# A minibinder against a DUF3990 domain-containing protein, mutant by mutant

An arginine on a β-strand of the target, a DUF3990 domain-containing protein, lay where the binder's first helix, the following loop and a short strand converged. Two target methionines sat nearby, and helices bearing nonpolar side chains formed much of the remaining site.

Target sequence: MEKQNLFTEEELAKVTDEAERKHLIECAQDKSKIDMKYMEIMSKYDLWEKGKRSRYFHATTHENAKKIMQDGVIRKGMDGGVYICKQPLEAARFVAIRGHETGTIFEVELEERKIVEAHDHNEAFFGCKAYMYMDDIPTAKIVKMSRYSTEQEDDKE

The starting design was a 63-residue minibinder with three helices and one strand.

Starting sequence: GLTLKELYDAMMKDPENGPGNFTISLQDVRDALDLLDKAANKWGGEKRRETKAMIASTRKELQ

Predicted structure:
């Protein structure tokens, strides 16, 4: 039996429908499987506002960071969420590849149950996994702000 | 220590030397662009063209 740490045994026991419980376990083992059915089950059993929180990183331009702090929120994009990474420089790469030599990195503390693996980004593509938080991120969940800059490497020949 | 607003204000006042700096190398950016370029070859239509245009624009900026 494959293990997972997103839900307690006690919580899973309260999901009395066998197919629903199996689906939660599958999503907990593979966040790329999180779908509308997962969301329906989570709401049905009141599971959203519980469980583990973890640190993730969201990077953006300085200009957009200013707007975020003024608005009080990192808003969902057209894909239905906010892109996040497990490491700060992983997040920074998404901004740097658009030609931004500097940018802002938000460290955020987020509910694991609201995080899905981003299907458009895979480890082979960026050398890391990218995730998506399925809601807006209020600035109250920002625990640290940092910045990145791009440095010219010296040639060694 | 500083509040979140104070950290933000300090960072915006000196965007090149703000607190908590991280550095990404130009080679890391070029490597990421190469990977994205290869991935975009598998995409169709407008997504591929827009991605290739963005890559070309960024490569020009990085020389």
């Amino acid at each position: 039996m494959e293990k997972q740490n997103l839900f307690t045994e006690e919580e899973l026991a309260k999901v009395t429908d066998e197919a629903e419980r199996k689906h939660l376990i599958e999503c907990a083992q593979d966040k790329s499987k999180i779908d509308m059915k997962y969301m329906e089950i989570m709401s049905k059993y009141d599971l959203w506002e519980k469980g583990k929180r973890s640190r993730y990183f969201h990077a953006t331009t300085h200009e957009n960071a200013k707007k975020i702090m003024q608005d009080g929120v990192i808003r969902k994009g057209m894909d239905g969420g906010v892109y996040i990474c497990k490491q700060p420089l992983e997040a920074a790469r998404f901004v740097a590849i658009r030609g931004h030599e500097t940018g802002t990195i938000f460290e955020v503390e987020l509910e694991e149950r609201k995080i899905v693996e981003a299907h458009d980004h895979n480890e082979a593509f960026f050398g890391c996994k990218a995730y998506m938080y399925m809601d807006d991120i209020p600035t109250a969940k920002i625990v640290k702000m940092s910045r990145y800059s791009t440095e010219q490497e010296d040639d060694k020949e | 220590g500083l509040t979140l607003k104070e950290l933000y204000d300090a960072m915006m006042k000196d965007p090149e030397n703000g607190p908590g700096n991280f550095t990404i190398s130009l080679q890391d950016v070029r490597d990421a662009l190469d990977l994205l370029d290869k991935a975009a070859n598998k995409w169709g239509g407008e997504k591929r063209r827009e991605t290739k245009a963005m890559i070309a624009s960024t490569r020009k900026e990085l020389q």

All structures and binding outcomes here were computed, and none came from an assay. Each mutant was made from the best design so far and compared with it. Mutations were always in the binder.

## Mutant 1: Val29Leu and Glu61Asn

In silico, Val29Leu with Glu61Asn left affinity about the same. Val29, in binder helix 2, had rested against target Ala96 and Ile97, while Glu61 in helix 3 had only grazed target Gly99. The mutant could not be placed reliably on the target, so its contacts offered no explanation. Neither mutation was kept.

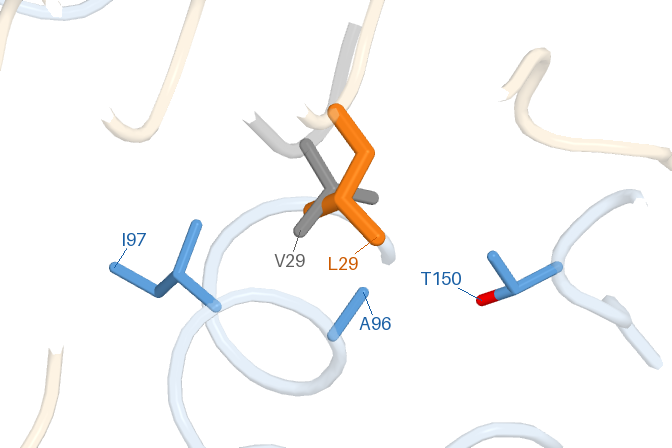
Val29Leu near target Ala96, Ile97 and Thr150, with the old side chain gray, the new one orange and target residues blue. Dashes in these pictures mark polar contacts in a single prediction; a bond that most other predictions lack is treated as absent in the text.

## Mutant 2: Gly18Ala and Ile24Leu

Predicted affinity after Gly18Ala and Ile24Leu was essentially unchanged. Loop position 18 brushed target Arg147 either way. On the binder strand, leucine retained isoleucine's contacts with target Arg93 and Tyr148 and its backbone hydrogen bonds with Ser149 and Glu151, while exchanging Thr150 for Leu89 and Ala92. This looked like an even trade between similar side chains, and the pair was dropped.

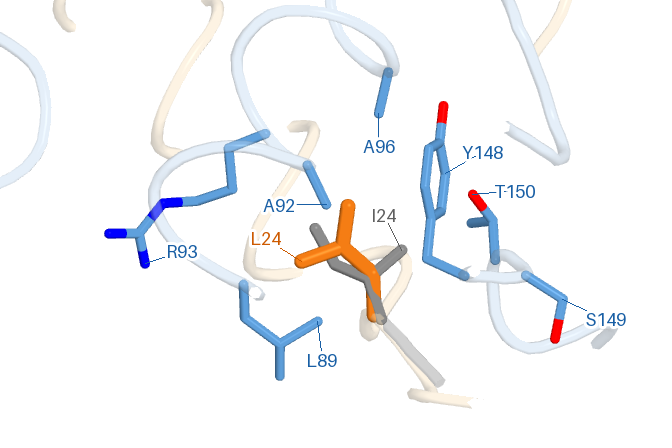
Ile24Leu among target Leu89, Ala92, Arg93, Tyr148 and Thr150.

## Mutant 3: Tyr8Phe

Tyr8Phe seemed binding-neutral in the model. Tyr8, in binder helix 1, had lain against target Met69 and Met145. Phenylalanine kept both and added Ala65 and Lys66, while elsewhere binder Trp43 lost target Phe125. The hydroxyl appeared dispensable in this design, but the mutation was not adopted.

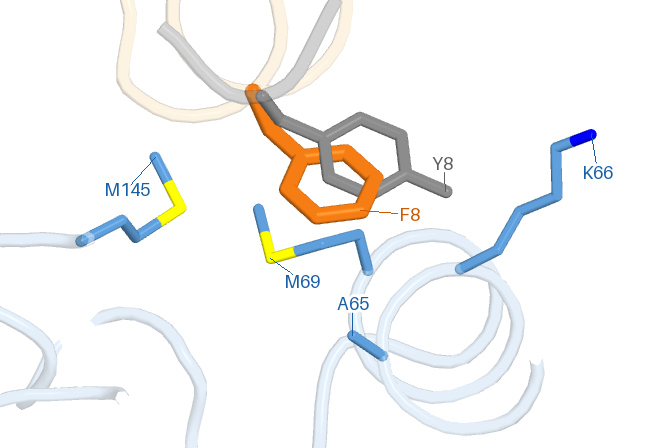
Tyr8Phe beside target Ala65, Lys66, Met69 and Met145.

## Mutant 4: Leu4Ile and Tyr8Trp

With Leu4Ile and Tyr8Trp in helix 1, computed binding was flat against the best design so far. Ile4 held target Ile142 and reached Val143, but gave up Met69 and Met145. Trp8 covered both methionines plus target Ala65 and Lys66. A gain may have offset a loss, though the pair could not establish that. Neither was retained.

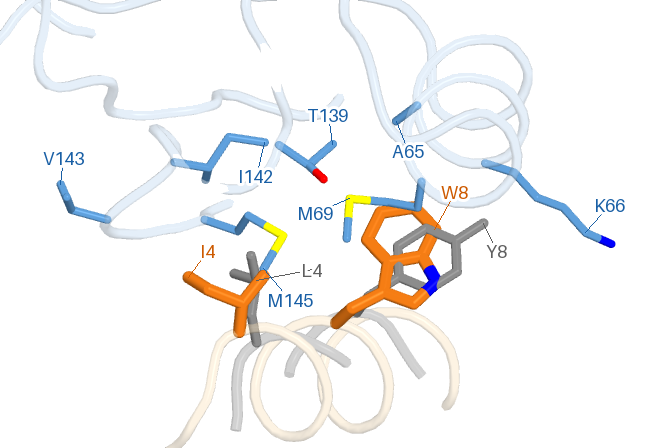
Tyr8Trp and Leu4Ile with target Ala65, Lys66, Met69, Ile142, Val143 and Met145.

## Mutant 5: Leu35Tyr

Leu35Tyr was predicted to make little difference to affinity. Leu35, in binder helix 2, had made a nonpolar contact with target Phe125. No dependable pose emerged for the tyrosine mutant, leaving open whether the rings met. Leucine stayed.

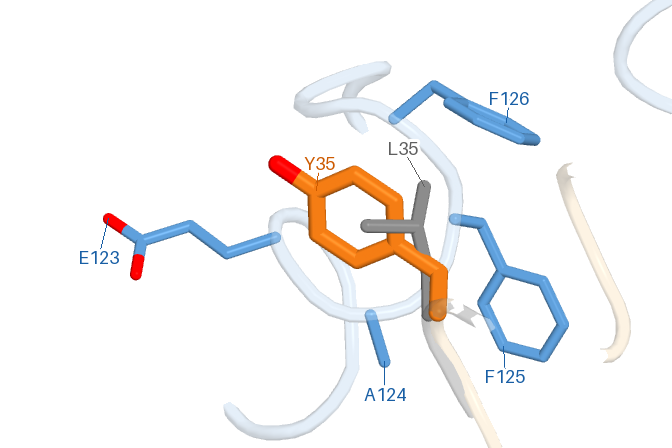
Leu35Tyr near target Glu123, Ala124, Phe125 and Phe126.

## Mutant 6: Asn21Asp

Modelled affinity after Asn21Asp stayed about level. Asn21, on the binder strand, had leaned on target Arg147, whereas aspartate hardly reached it. A negative charge near arginine could have been favorable, but no salt bridge appeared. The mutation was set aside.

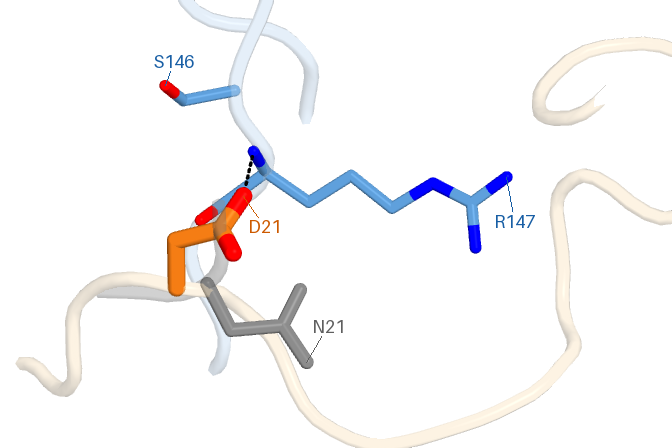
Asn21Asp beside target Ser146 and Arg147.

## Mutant 7: Leu35Val

Leu35Val appeared neutral for predicted binding. The shorter side chain still reached target Phe125 from helix 2. Together with the tyrosine result, this suggested that position 35 was fairly indifferent to size. The starting design remained the best so far.

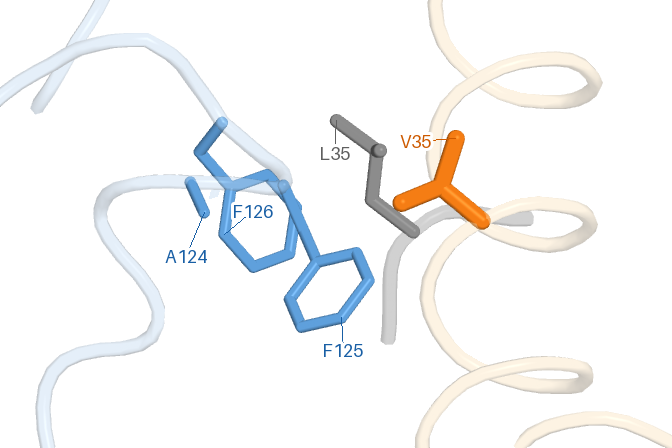
Leu35Val with target Ala124, Phe125 and Phe126.

## Mutant 8: Leu7Arg and Leu26Lys

With Leu7Arg and Leu26Lys, computed binding rose far above the best design so far. In helix 1, Leu7 had made no consistent target contact, and arginine only skimmed target Val143 and Met145. In helix 2, Leu26 had touched target Thr150 and Gln152 and shared a backbone hydrogen bond with Glu151. Lys26 instead hydrogen-bonded to Gln152 and lay against it and Glu153. Binder Tyr8 also gained a hydrogen bond to the backbone of target His62.

Lysine plausibly suited this polar, acidic stretch better than leucine, but neither mutation was tested alone, so the credit belonged to the pair. Both were carried forward.

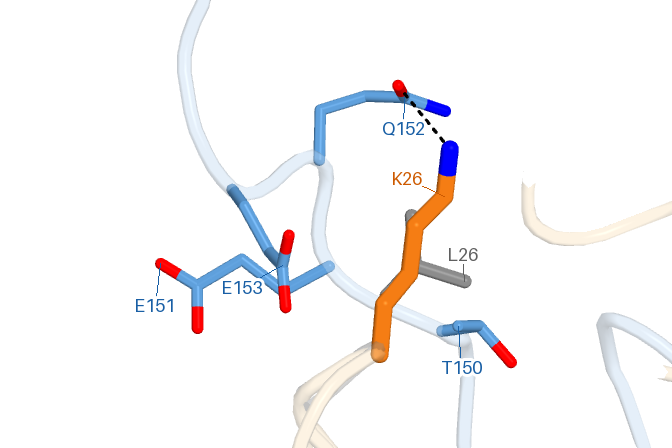
Leu26Lys alongside target Thr150, Glu151, Gln152 and Glu153.

## Mutant 9: Ile24Tyr

In silico, Ile24Tyr lowered affinity sharply. Ile24 had sat among target Arg93, Tyr148 and Thr150 while its backbone paired with Ser149 and Glu151. The mutant gave no trustworthy pose. Since leucine had been tolerated here, a reasonable inference was that the larger, rigid ring did not fit beside the paired strands. Isoleucine stayed.

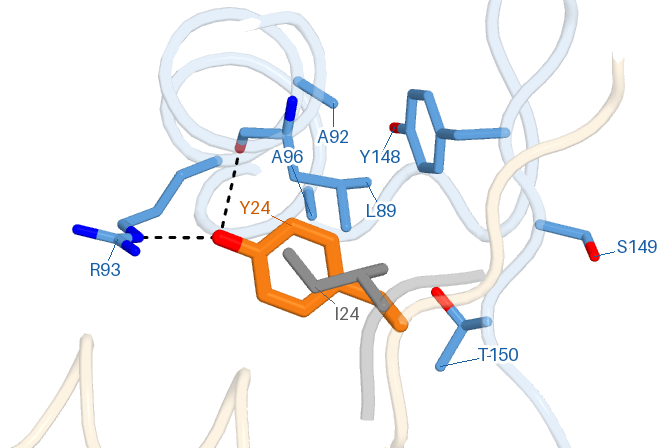
Ile24Tyr among target Leu89, Ala92, Arg93, Ala96 and Tyr148.

## Mutant 10: Ala39Gly

Expected affinity after Ala39Gly was much the same. Ala39, in helix 2, had made glancing contact with target Ala124, and glycine did likewise with Phe125. Binder Leu36 picked up target Phe126. The methyl group seemed to contribute little at this edge of the interface, and the mutation was not kept.

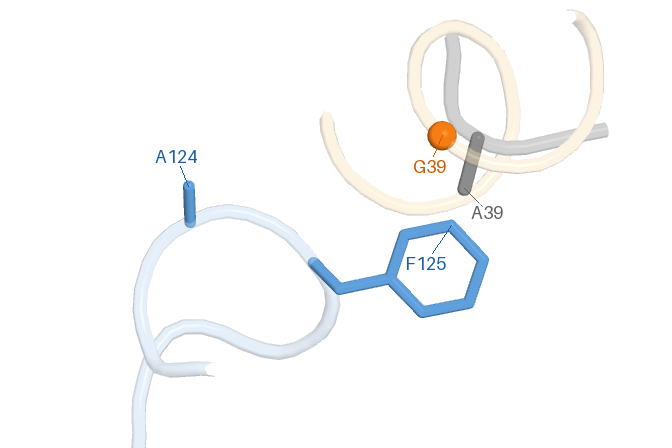
Ala39Gly near target Ala124 and Phe125.

## Mutant 11: Glu61Asp

Glu61Asp seemed to hurt binding in the model. Either acid, in helix 3, only grazed target Gly99, so local contacts did not explain the drop. Elsewhere, binder Tyr8 lost a hydrogen bond to target Thr104, and binder Ala39 gained contact with target Phe125. Aspartate's lower helix propensity was a possible cause, although asparagine, also a poor helix former, had been tolerated alongside Val29Leu. Glutamate was retained.

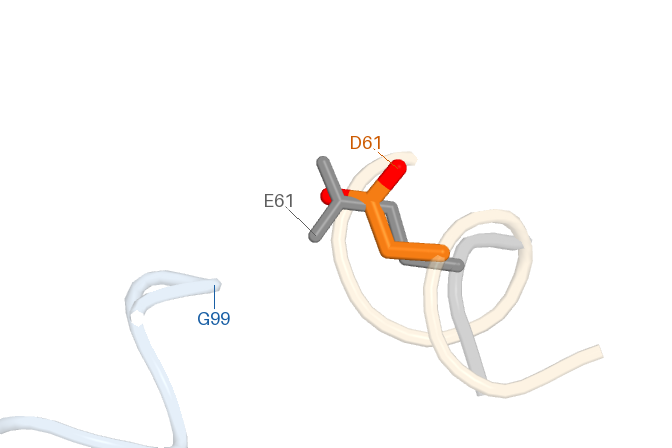
Glu61Asp near target Gly99.

## Mutant 12: Tyr8Phe

With Tyr8Phe on the binder now carrying Arg7 and Lys26, predicted binding went up. Here Tyr8 had hydrogen-bonded to target Thr104 and the backbone of His62. Phenylalanine gave up those bonds and the packing against Thr104, but stayed against target Ala65, Lys66, Met69 and Met145.

Burying a hydroxyl costs it its interactions with water, and the bonds may not have repaid that cost in this largely nonpolar patch. The same mutation had been neutral in mutant 3, so its value evidently depended on the rest of the binder. Phe8 was carried forward.

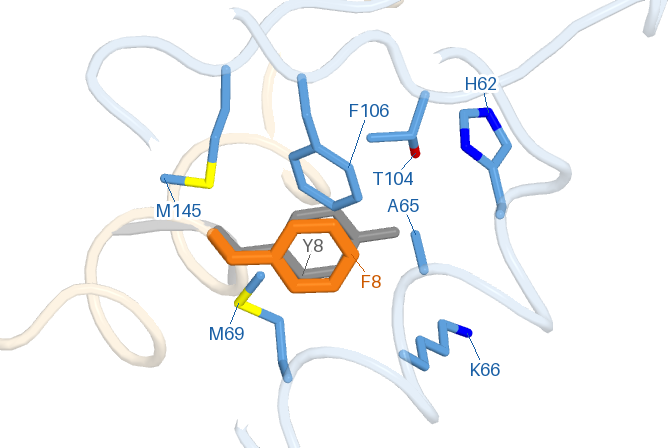
Tyr8Phe amid target His62, Ala65, Lys66, Met69, Thr104, Phe106 and Met145.

## Mutant 13: Met11Trp

Met11Trp was computed to weaken affinity greatly. Met11, in helix 1, had lain along target Met145, Ser146 and Arg147, with its backbone hydrogen-bonded to Arg147. Tryptophan preserved all of this and added Thr104. Target Arg147 lost its contact with binder Met12 and gained one with Pro15. These shifts hardly accounted for so large a loss, though the rigid indole may have crowded a space that flexible methionine fitted. Met11 stayed.

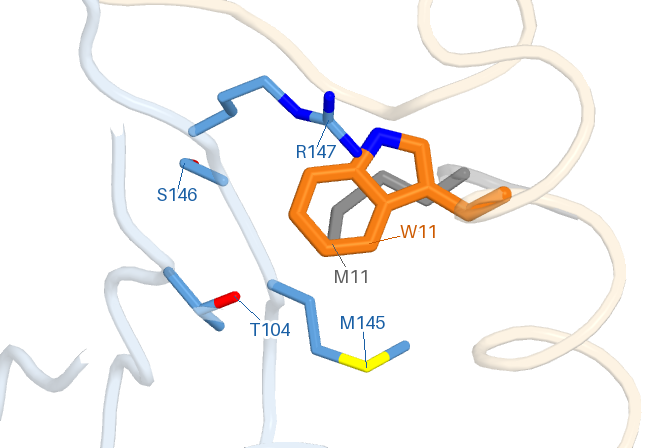
Met11Trp against target Thr104, Met145, Ser146 and Arg147.

## Mutant 14: Met12Val

Predicted affinity after Met12Val was much reduced. Met12 had extended from helix 1 to target His62 and Arg147, whereas valine scarcely reached Lys66 and Arg147. The backbones of binder Met11 and Pro15 also lost their hydrogen bonds to Arg147, although Pro15 gained packing there. The short, β-branched side chain probably failed to support the arrangement around the arginine. The mutation was discarded.

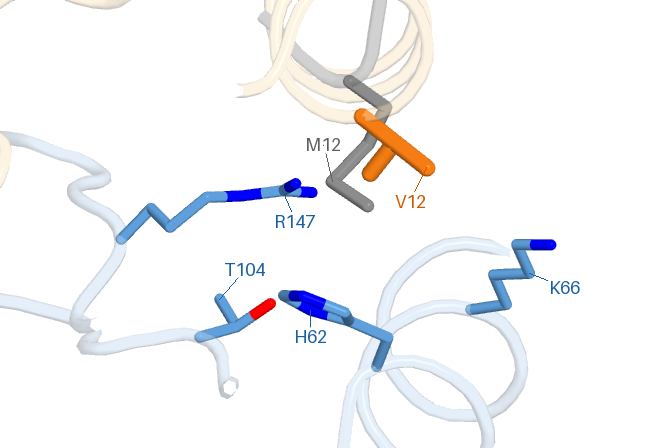
Met12Val with target His62, Lys66, Thr104 and Arg147.

## Mutant 15: Pro19Asp

Pro19Asp appeared to help modelled binding. Pro19, in the loop before the binder strand, had lacked a stable target contact. Aspartate lay against target Lys144 and hydrogen-bonded to the backbone of Met145 through both its own backbone and its side chain. Binder Phe8 gained target Phe106, and a backbone hydrogen bond to target Arg147 passed from binder Pro15 to Met12.

Proline has no backbone NH to donate, so replacing it may have let the loop pair with the target strand, with the negative charge suiting the nearby lysine. Asp19 was carried forward.

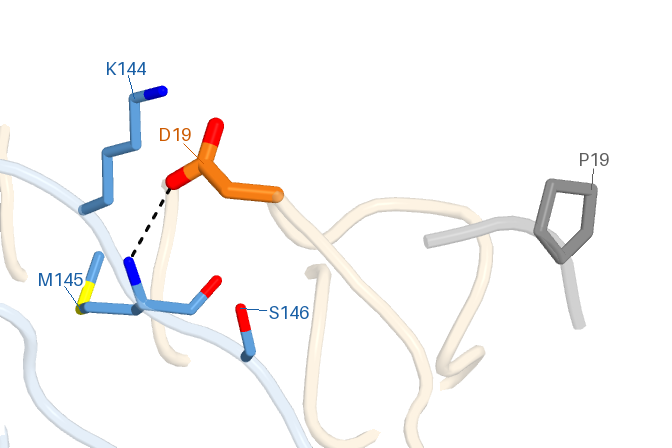
Pro19Asp beside target Lys144, Met145 and Ser146, with the old binder laid onto the new pose.

## Mutant 16: Asp19Val

With Asp19Val, computed binding fell below the best design so far. Valine kept the backbone pairing with target Met145 and made a backbone hydrogen bond to Ser146, but lost the Lys144 contact and the side-chain bond to Met145. Neighboring binder Gly20 lost its hydrogen bonds with target Ser146 and Arg147. Aspartate thus seemed to offer more than a free backbone NH, and it stayed.

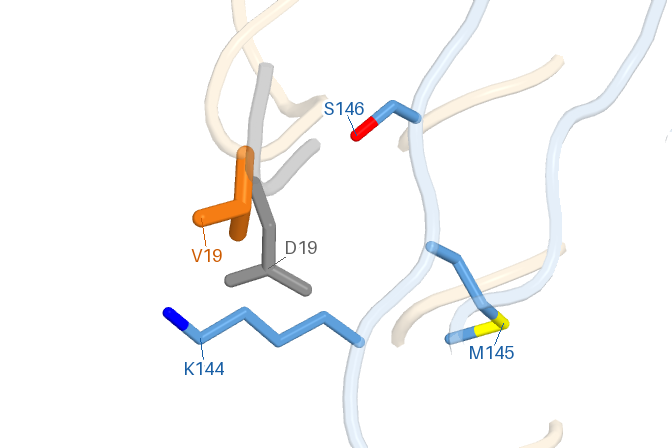
Asp19Val beside target Lys144, Met145 and Ser146.

## Mutant 17: Gly18Ala

In silico, Gly18Ala alone did not appreciably alter affinity. The loop glycine had brushed target Met145. Alanine settled against target Arg147, while binder Met12 lost both its packing and its backbone hydrogen bond to that arginine. The changes may have cancelled, and glycine was retained.

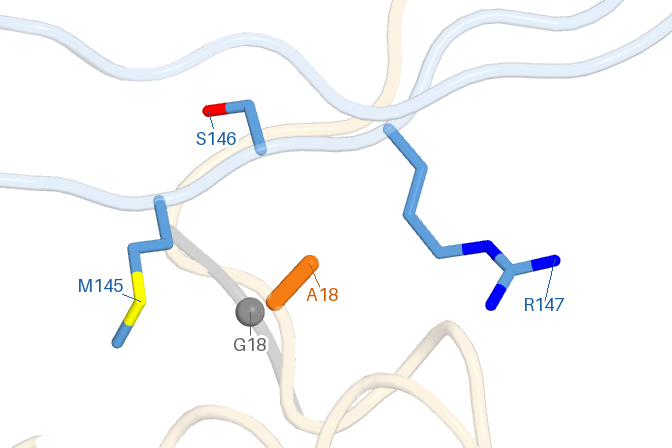
Gly18Ala near target Met145, Ser146 and Arg147.

## Mutant 18: Pro15Trp

Modelled affinity after Pro15Trp was reduced. Pro15, in the loop after helix 1, had touched only target Arg147. Tryptophan spread across target His62, Lys66, Thr104 and Met145 through Arg147, with hydrogen bonds to Thr104 and, from its backbone, Arg147. Binder Arg7 also gained bonds to the target backbone at Ala140 and Ile142. However, binder Leu4 lost target Met69, Thr139 and Ile142. Accommodating the indole may have shifted helix 1 and sacrificed more valuable packing. Proline stayed.

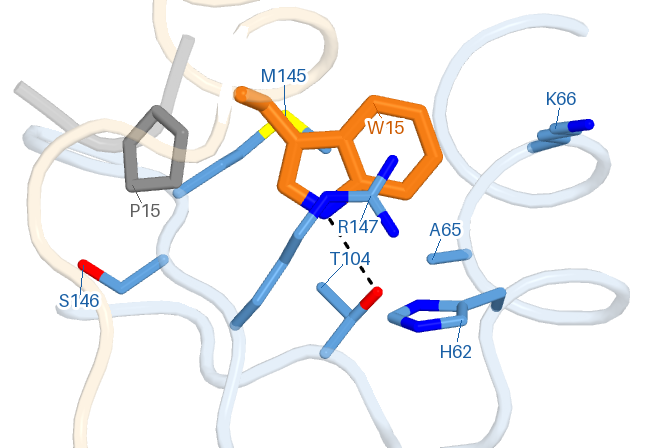
Pro15Trp among target His62, Lys66, Thr104, Met145 and Arg147, with the old binder laid onto the new pose.

## The best design overall

Mutant 15 ranked highest, with predicted binding far better than the starting design's and a confidently modelled interface. It carried Leu7Arg, Tyr8Phe, Pro19Asp and Leu26Lys.

Final sequence: GLTLKERFDAMMKDPENGDGNFTISKQDVRDALDLLDKAANKWGGEKRRETKAMIASTRKELQ

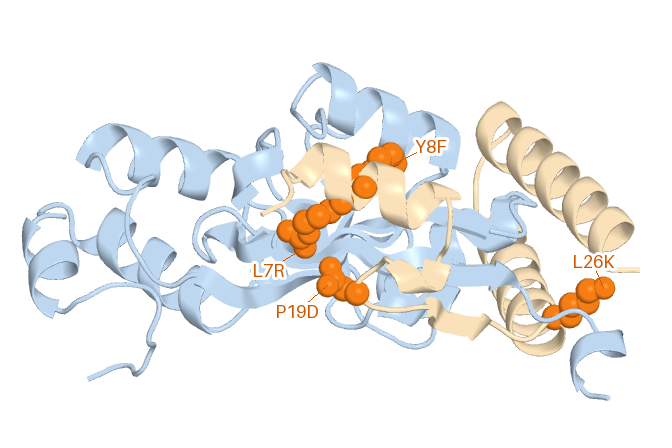
The whole final complex, with the target pale blue, the binder pale orange and side chains that differ from the start as orange spheres.

## What the predictions favored against this target

On binder helix 1, the predictions favored a fitted nonpolar face. Leu4 and Phe8 covered target Met69 and Met145, while long, flexible methionines at 11 and 12 met target Arg147. In the following loop they favored aspartate at 19, beside target Lys144 and bonded to the Met145 backbone. Binder Gly20, Phe22 and Ile24 continued the backbone pairing through target Arg147, Ser149 and Glu151, and position 24 suited a medium aliphatic side chain.

Lysine at 26, near the target's acidic tail, was favored together with arginine at 7. Binder Val29, Leu33 and Thr58 covered target Ile97, binder Leu36 met target Phe125, and binder Arg30 formed a salt bridge with target Glu153. Like Phe22, these were never varied alone, so their requirements remained open. Binder positions 18, 35 and 39 tolerated the substitutions tried.

The predictions argued against large aromatics at binder positions 11, 15 and 24, valine at 12 or 19, and aspartate at 61. Added contacts alone did not ensure better predicted binding, and the favored design extended the strand pairing while keeping helix 1 seated.